Scientist: The site mixes greasy helical surfaces with charged side chains, and a binder has to accommodate both. How does a small protein manage that on this MarR family winged helix-turn-helix transcriptional regulator from Rubrobacter?

The target sequence is: MSGFLRNDEKEAGVRIFVGEEPLLEQLALAFKRTLGAIEREGGIGAMKLFVLSEIGRGDGVSQAAICQEHGLDPSRVTRFAQALEGEGLIFRERDPEDNRVVRMYLTSEGRRLLEVVPALEEGLGRRVSGAMSEREVEELRRLLGLLAEAMKK

The starting 68-residue minibinder is: STRRRAISALLRAADFFEQVDEAEAEFRRRGMTGEDREILRELRREEGIKANEFLFALLDYLEDLRRR

Predicted starting complex, target first:
């Protein structure tokens, strides 16, 4: 006669990353889930999409410039650039004035992929409006503004 | 600019999340040790820090927009 039981699914209540401030933990979780939604809606990893977008803003931007501006590890940027190049979304050329500089350019397919961004943004907006009323969104914006002000002090 | 700082913080957070997920997948593939679990726990803590850096940078940018 055993009598024990499982009220299993226990990992559901164990996720404590920061543990100190519940509000900040919830904000971090919401942000991480938003990145996941971007990946699902866009059909490409969120990091790849962001890097591709940065290349499109400054056609001919160097890998070094992206690393320096955003504080990213050079080996990581190289990996993203290689993946994007292998997918036909960018091409890379060494700078004729400095052989150590690698510049990145969008292909026509890379430009076409970035055309999904407006629809992606619209879809994310519909997720928000489906979960919150206009009044709730406006209240959240107000409360986020108060939080931002508090953190400046 | 506050916009540029927010974009940079976003990129750093997204990249770090991918690195942590890759590390966890590797640990699980080869049999996660107690030391691996401790490393992963610290990485998950850093994820929270990076996410909050982006959030507060974003809030700064949004406040600047409101004042314009």
């Amino acid at each position: 006669m055993s009598g024990f039981l499982r009220n299993d699914e226990k990992e559901a209540g164990v996720r404590i990353f920061v543990g100190e401030e519940p509000l900040l933990e919830q904000l971090a979780l919401a942000f991480k889930r938003t990145l996941g939604a971007i990946e699902r809606e866009g059909g490409i990893g969120a990091m790849k999409l962001f890097v591709l977008s940065e290349i499109g803003r400054g056609d001919g931007v160097s890998q070094a410039a992206i690393c320096q501006e955003h504080g990213l590890d050079p080996s990581r940027v190289t990996r993203f650039a290689q993946a994007l190049e292998g997918e036909g979304l960018i091409f890379r050329e060494r700078d004729p004035e400095d052989n150590r500089v690698v510049r990145m350019y969008l292909t026509s397919e890379g430009r076409r992929l970035l055309e999904v961004v407006p629809a992606l943004e619209e879809g994310l907006g519909r997720r928000v409006s489906g979960a919150m009323s206009e009044r709730e969104v406006e209240e959240l914006r107000r409360l986020l503004g108060l939080l931002a002000e508090a953190m400046k002090k | 600019s506050t916009r540029r700082r927010a974009i940079s913080a976003l990129l750093r957070a997204a990249d770090f999340f991918e690195q942590v997920d890759e590390a966890e997948a590797e640990f699980r593939r080869r049999g996660m040790t107690g030391e691996d679990r401790e490393i992963l726990r610290e990485l998950r803590r850093e994820e929270g820090i990076k996410a909050n850096e982006f959030l507060f940078a974003l809030l700064d940018y949004l406040e600047d927009l409101r004042r314009r």

Colleague: The starting design has no reliable docked position. Every structure and effect we discuss is computed, not measured. Each candidate is compared with the incumbent, the best design so far.

Scientist: I'm tempted to drop the swap of Arg3 to Tyr, in the binder's first helix, where no contacts can be assigned. Would I miss a better binder?

Colleague: No, predicted binding declines. The candidate has no settled position either, so contacts offer no explanation.

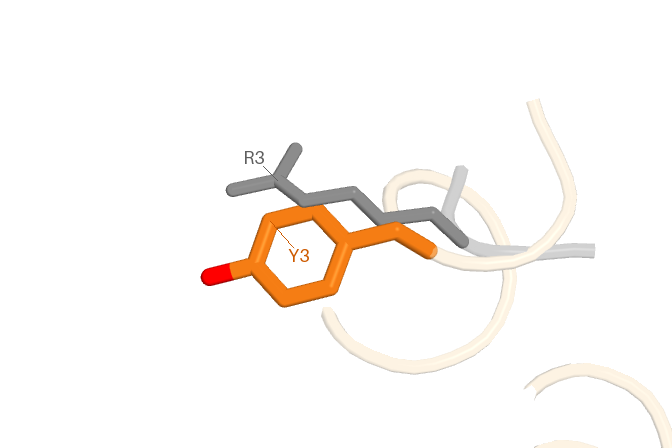
Arg3 to Tyr, with no target residue near enough to draw; close-ups show old side chains gray, new ones orange and target residues blue. These views use one predicted model apiece and draw its polar contacts as dashes; the text counts only contacts that most of the models share.

Scientist: Could Gly48 to Arg, in the second helix, boost binding?

Colleague: It is predicted to reduce it, and the docking stays uncertain.

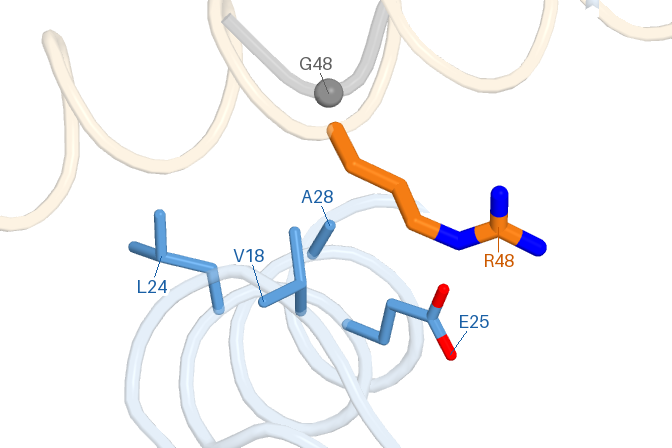
Gly48 to Arg, with target Val18, Leu24, Glu25 and Ala28.

Scientist: What does Leu55 to Tyr, further along that helix, do to the complex?

Colleague: It weakens it in the model, again without a trustworthy arrangement to interpret.

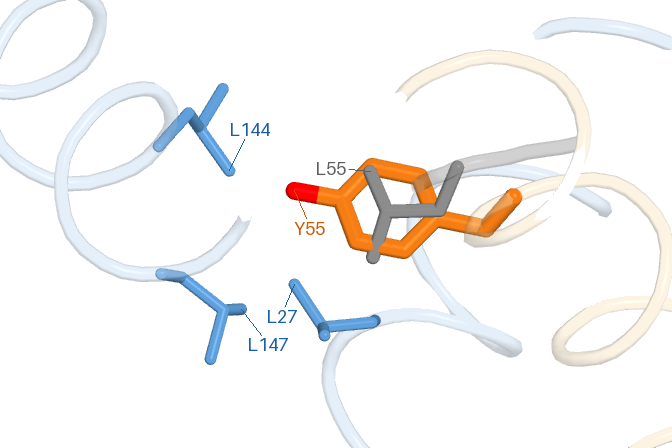
Leu55 to Tyr, with target Leu27, Leu144 and Leu147.

Scientist: How should Ala51 to Trp, also in the second helix, rank?

Colleague: Below the starting design in predicted binding. It too fails to dock convincingly.

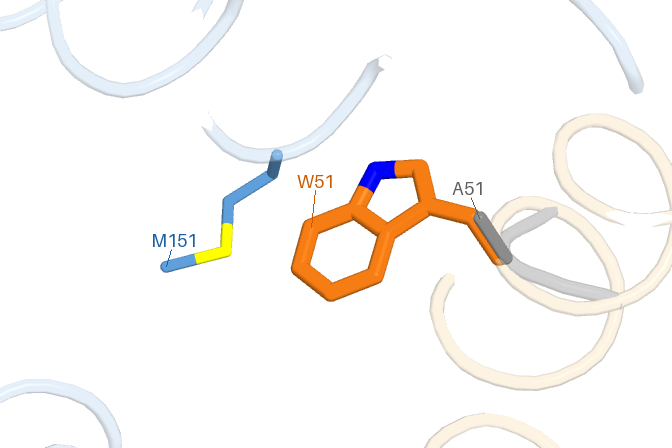
Ala51 to Trp, with target Met151.

Scientist: Is the binder improved by combining Phe17 to Asp in the first helix with Phe56 to Ile and Leu59 to His in the second?

Colleague: It appears so, by a large predicted margin, and this becomes the incumbent. A defined complex emerges: Asp17 forms a salt bridge with target Lys32, Ile56 rests on target Leu144, and His59 meets target Val137 and Arg141. Charge pairing and a better nonpolar fit may both help, but no single swap can take the credit.

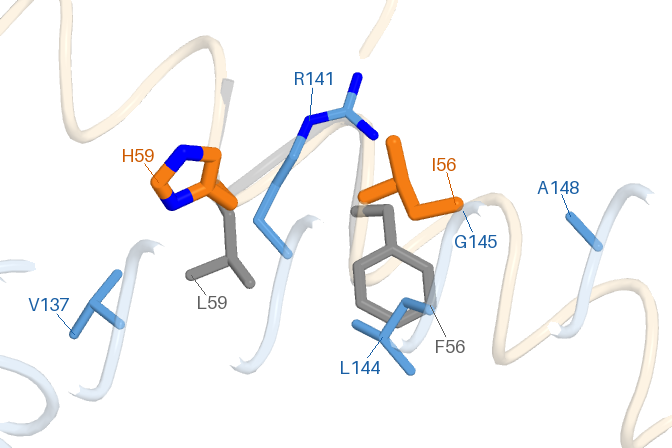
Phe56 to Ile and Leu59 to His, with target Val137, Arg141 and Leu144.

Scientist: The binder's Asn52 touches target Leu27, Leu144 and Leu147, and hydrogen-bonds to the Leu144 backbone. Is it true that Asn52 to Leu binds more poorly?

Colleague: No, it is predicted to bind more strongly, and we carry it forward. Leu52 nestles against target Leu27, Leu147 and Met151. In such greasy surroundings, burying hydrocarbon is probably worth more than the hydrogen bond.

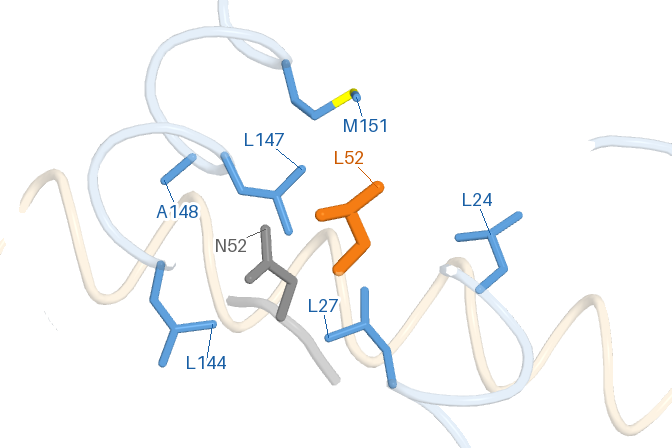
Asn52 to Leu, with target Leu27, Leu144, Leu147 and Met151.

Scientist: The binder's Leu55 now lies against target Leu144 and Leu147. Would I lose anything by skipping Leu55 to Arg?

Colleague: No, predicted binding falls sharply and the defined docking disappears. A charge is probably costly between those leucines.

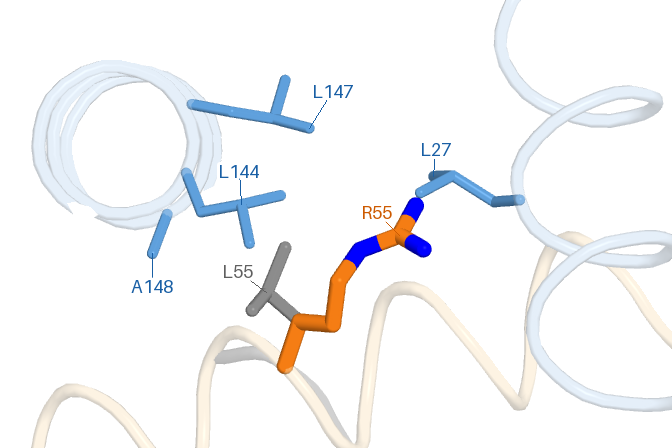
Leu55 to Arg, with target Leu27, Leu144 and Leu147.

Scientist: The binder's Ile56 now touches target Met151. Could restoring the ring, Ile56 to Phe, boost binding?

Colleague: The model expects a reduction. Phe56 reaches target Leu147 and Ala148 as well as Met151, but the binder's Leu52 loses Met151 and its Leu55 loses Leu144. The ring may crowd its neighbors out.

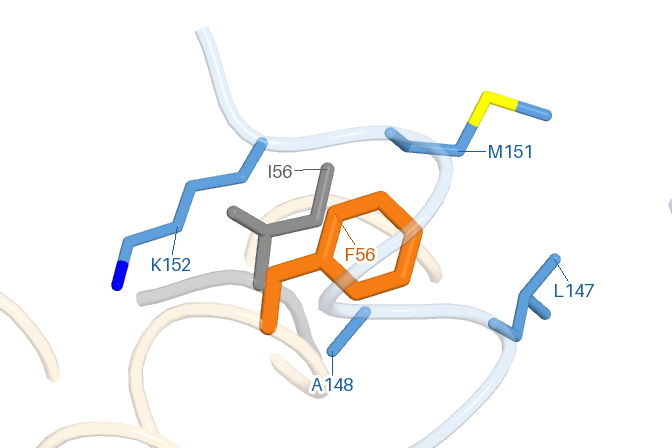
Ile56 to Phe, with target Leu147, Ala148 and Met151.

Scientist: In the binder's first helix, Ala14 sits against target Leu35 and Phe50. What does Ala14 to Ile do?

Colleague: It weakens the modelled complex. Ile14 adds target Ala46 and Met47, while the binder's Asp17 stops leaning on Lys32 and its Glu47 leaves Ala28. Extra bulk may prop the helix away from the surface.

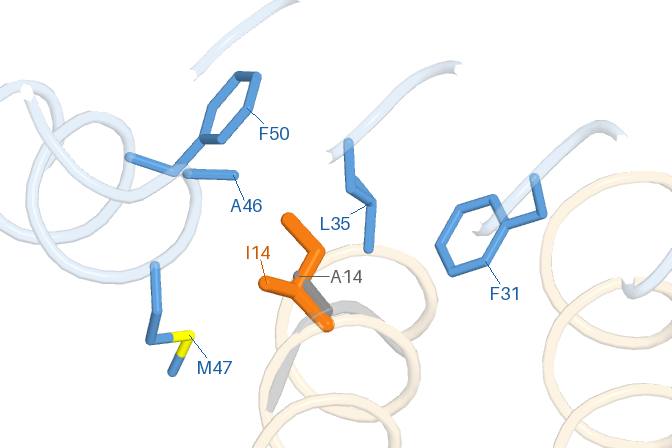
Ala14 to Ile, with target Leu35, Ala46, Met47 and Phe50.

Scientist: Next door, Asp15 touches target Met47 and Phe80 and forms a salt bridge with target Arg76. Where does Asp15 to Val rank?

Colleague: Far below the incumbent in the predictions, with no dependable docking. Valine cannot pair with the arginine, which likely removes an anchor.

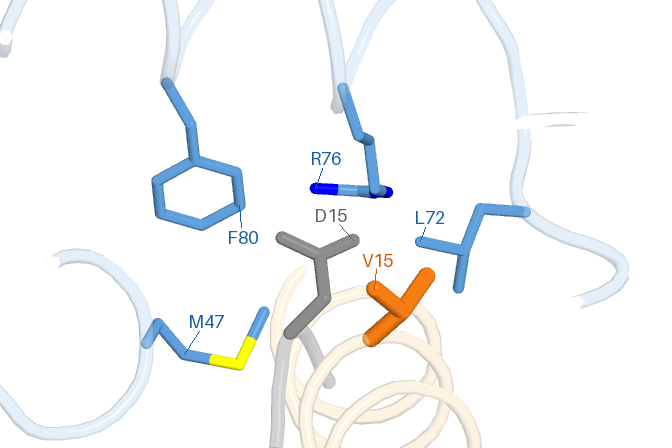
Asp15 to Val, with target Met47, Arg76 and Phe80.

Scientist: Leu40, in the binder's second helix, has no lasting target contact. Is Leu40 to Met an improvement?

Colleague: It appears not; predicted binding is about the same. Met40 also stays out of the interface, so the incumbent stands.

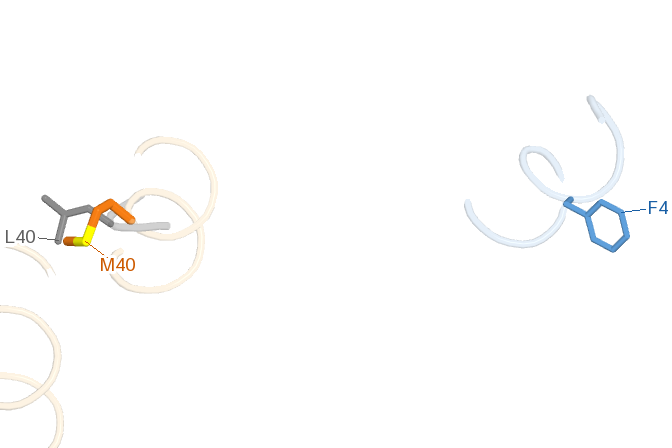
Leu40 to Met, with target Phe4.

Scientist: The binder's Leu52 touches target Leu27, Leu147 and Met151. Would you say Leu52 to Met binds more poorly?

Colleague: No, computed binding is comparable. Met52 keeps those partners and adds target Leu24. Either nonpolar side chain seems to suit the patch, and Leu stays.

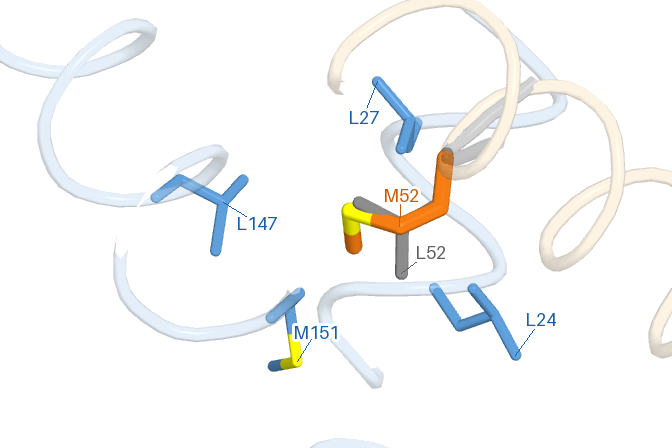
Leu52 to Met, with target Leu24, Leu27, Leu147 and Met151.

Scientist: The binder's Gln19 rests on target Arg76, Glu22 pairs with target Arg76 and Arg79, and Arg45 grazes target Phe17. Can I drop the candidate with Gln19 to Asn, Glu22 to Ile and Arg45 to Glu?

Colleague: You can; predicted binding declines. Asn19 and Ile22 only brush Arg76, and Glu45 hardly reaches target Leu24. The lost salt bridges are a plausible cause, though the swaps cannot be separated.

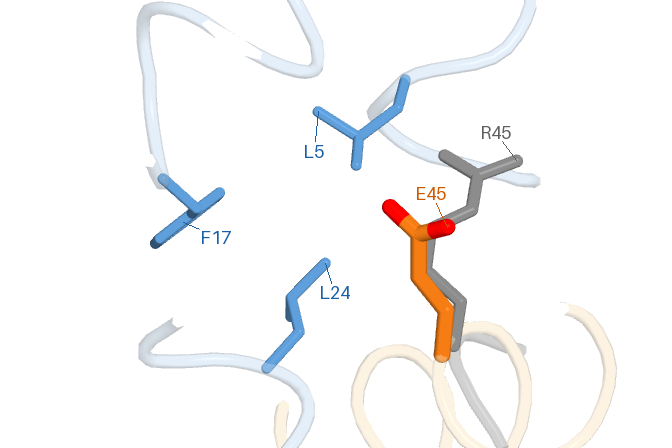
Arg45 to Glu, with target Leu5, Phe17 and Leu24.

Scientist: Arg37, in the binder's second helix, has no consistent target partner. Could Arg37 to Glu boost binding?

Colleague: Predicted binding stays level, so the incumbent remains. Glu37 finds no regular partner either, which probably explains why reversing the charge matters so little.

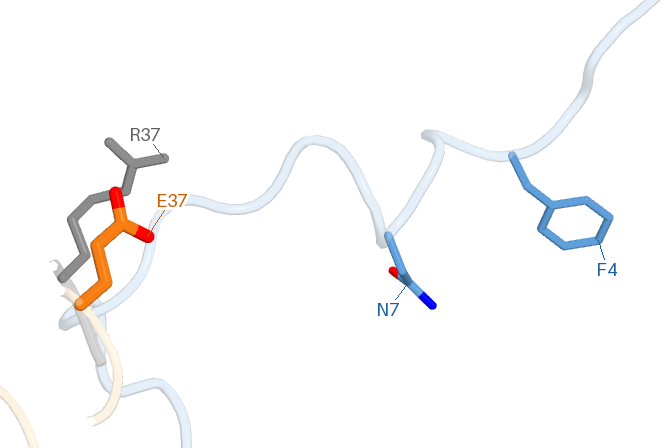
Arg37 to Glu, with target Phe4 and Asn7.

Scientist: The binder's Arg4 pairs with target Glu54 and Glu69, near the like charge of target Arg57. Its Ala13 touches target Phe31, and its Glu47 touches target Ala28. What do Arg4 to Tyr, Ala13 to Ile and Glu47 to Leu do together?

Colleague: They greatly weaken the predicted complex. Tyr4 hydrogen-bonds to Glu69 and lies against it and target His70, but both salt bridges are gone. Ile13 and Leu47 keep the old partners. Lost charge pairing or crowding at position 13 could be responsible.

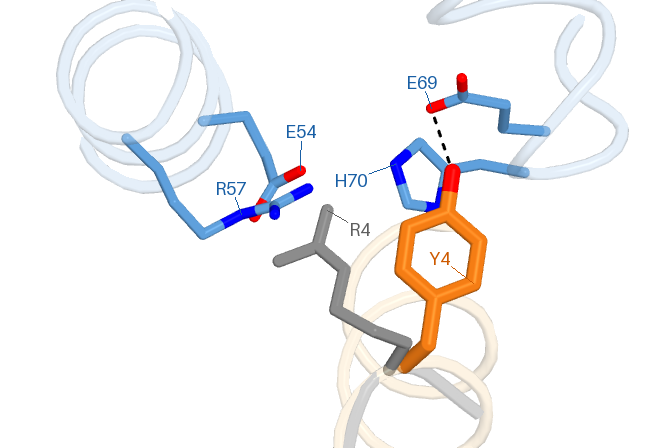
Arg4 to Tyr, with target Glu54, Arg57, Glu69 and His70.

Scientist: Back to the binder's Asp15, beside target Met47, Arg76 and Phe80. How does Asp15 to Gly rank?

Colleague: Far below the incumbent in predicted binding, with no settled docking. Glycine can loosen a helix, but valine fares badly too, so the missing carboxylate is the likelier shared cause.

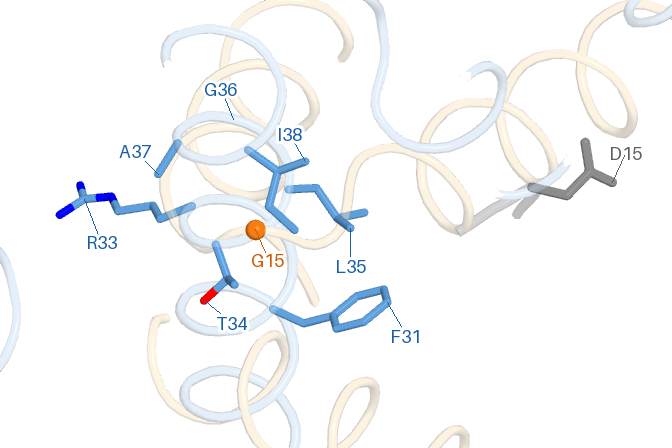
Asp15 to Gly, with target Phe31, Thr34 and Leu35.

Scientist: The binder's His59 now touches target Gly145, Ala148 and Glu149, hydrogen-bonding to the last. Is the binder improved by His59 to Leu?

Colleague: It appears not; predicted binding hardly changes. The binder shifts, and Leu59 settles against target Leu140 and Arg141. We keep His, though its hydrogen bond seems dispensable.

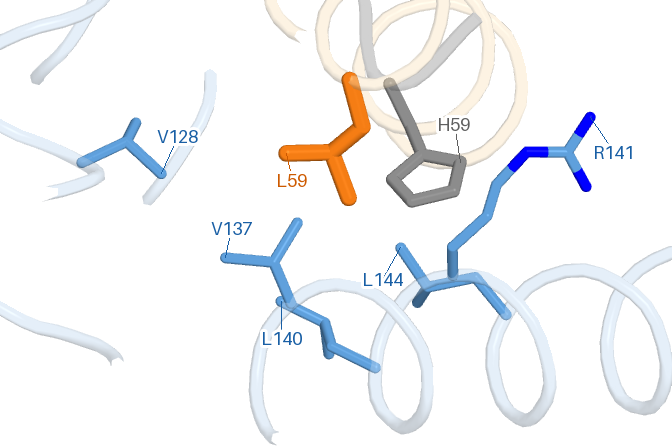
His59 to Leu, with target Val137, Leu140 and Arg141.

Scientist: The binder's Ser8 hydrogen-bonds to target His70 and the Glu69 backbone. Its Glu22 pairs with target Arg76 and Arg79, and its Arg45 skims target Phe17. Is it true that Ser8 to Gln, Glu22 to Gln and Arg45 to Val together bind more poorly?

Colleague: Yes, much more poorly in the model, and the docking becomes uncertain. Glutamine may be too long for serine's niche, and at position 22 it lacks the charge. I can't apportion the blame.

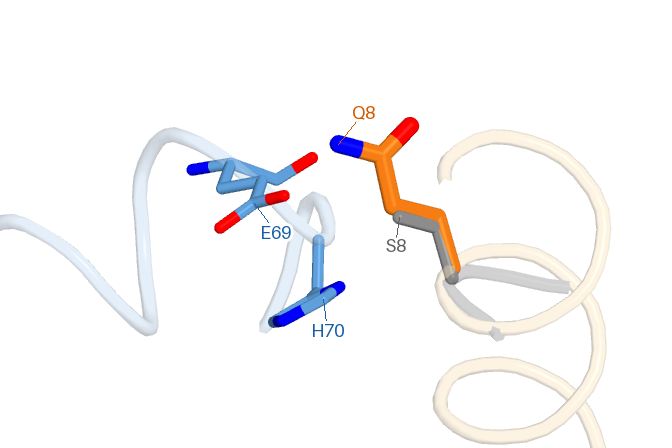
Ser8 to Gln, with target Glu69 and His70.

Scientist: The binder's Glu47 touches target Ala28. I'm tempted to skip Glu47 to Leu on its own. Would I miss a better binder?

Colleague: Yes, keep it; predicted binding improves. Leu47 touches target Ala28 and Phe31, and the binder's Ala51 and Phe54 gain contacts with target Leu27 and Phe31, respectively. Leucine probably completes a nonpolar patch. The earlier loss with this swap therefore points to its companions, Tyr4 and Ile13.

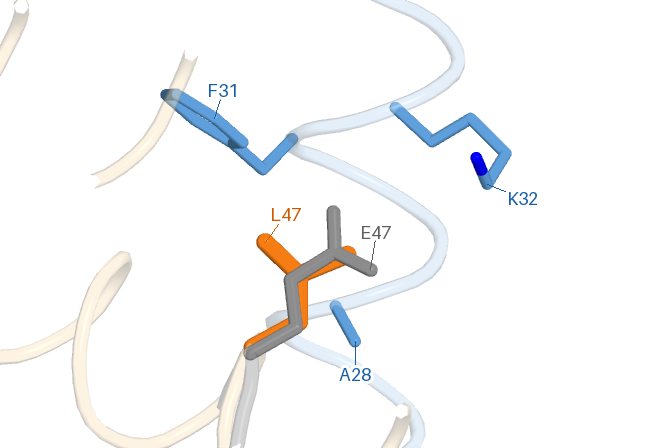
Glu47 to Leu, with target Ala28, Phe31 and Lys32.

Scientist: Which design comes out best overall?

Colleague: That one, carrying Asp17, Leu47, Leu52, Ile56 and His59. It is predicted to bind far better than the start, with a well-defined interface.

Its sequence is: STRRRAISALLRAADFDEQVDEAEAEFRRRGMTGEDREILRELRRELGIKALEFLIALHDYLEDLRRR

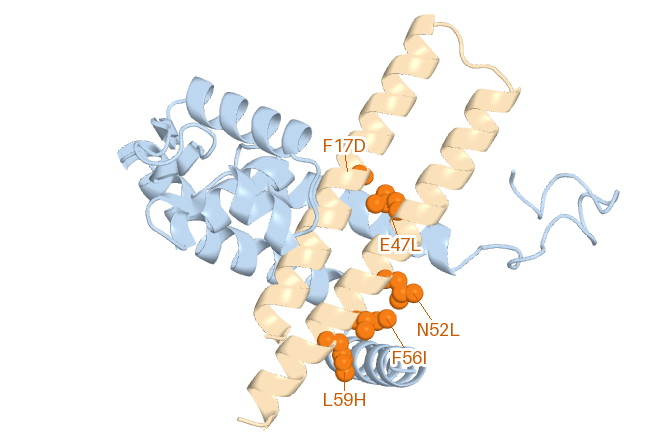
The whole final complex, target pale blue and binder pale orange, with side chains that differ from the start as orange spheres.

Scientist: So what does this target want from a binder?

Colleague: The predictions favor a first helix with matched charges: Arg4 facing target Glu54 and Glu69, Asp15 and Glu22 facing the Arg76 and Arg79 patch, and Asp17 facing Lys32. Asp15 has the clearest individual support. Small residues seem to suit the close approaches, with Ser8 at target His70 and Ala14 at target Leu35 and Phe50.

On the second helix, they favor nonpolar side chains of moderate size: Leu47 against target Ala28 and Phe31, Leu or Met at 52 against Leu27 and Leu147, and Ile56 against Ala148 and Met151. Binder positions 37, 40 and 59 tolerate the swaps tried. The predictions argue against removing the carboxylate at 15, putting Arg or Tyr at 55, or adding bulk at 14 or 56, even when the larger residue touches more of the target.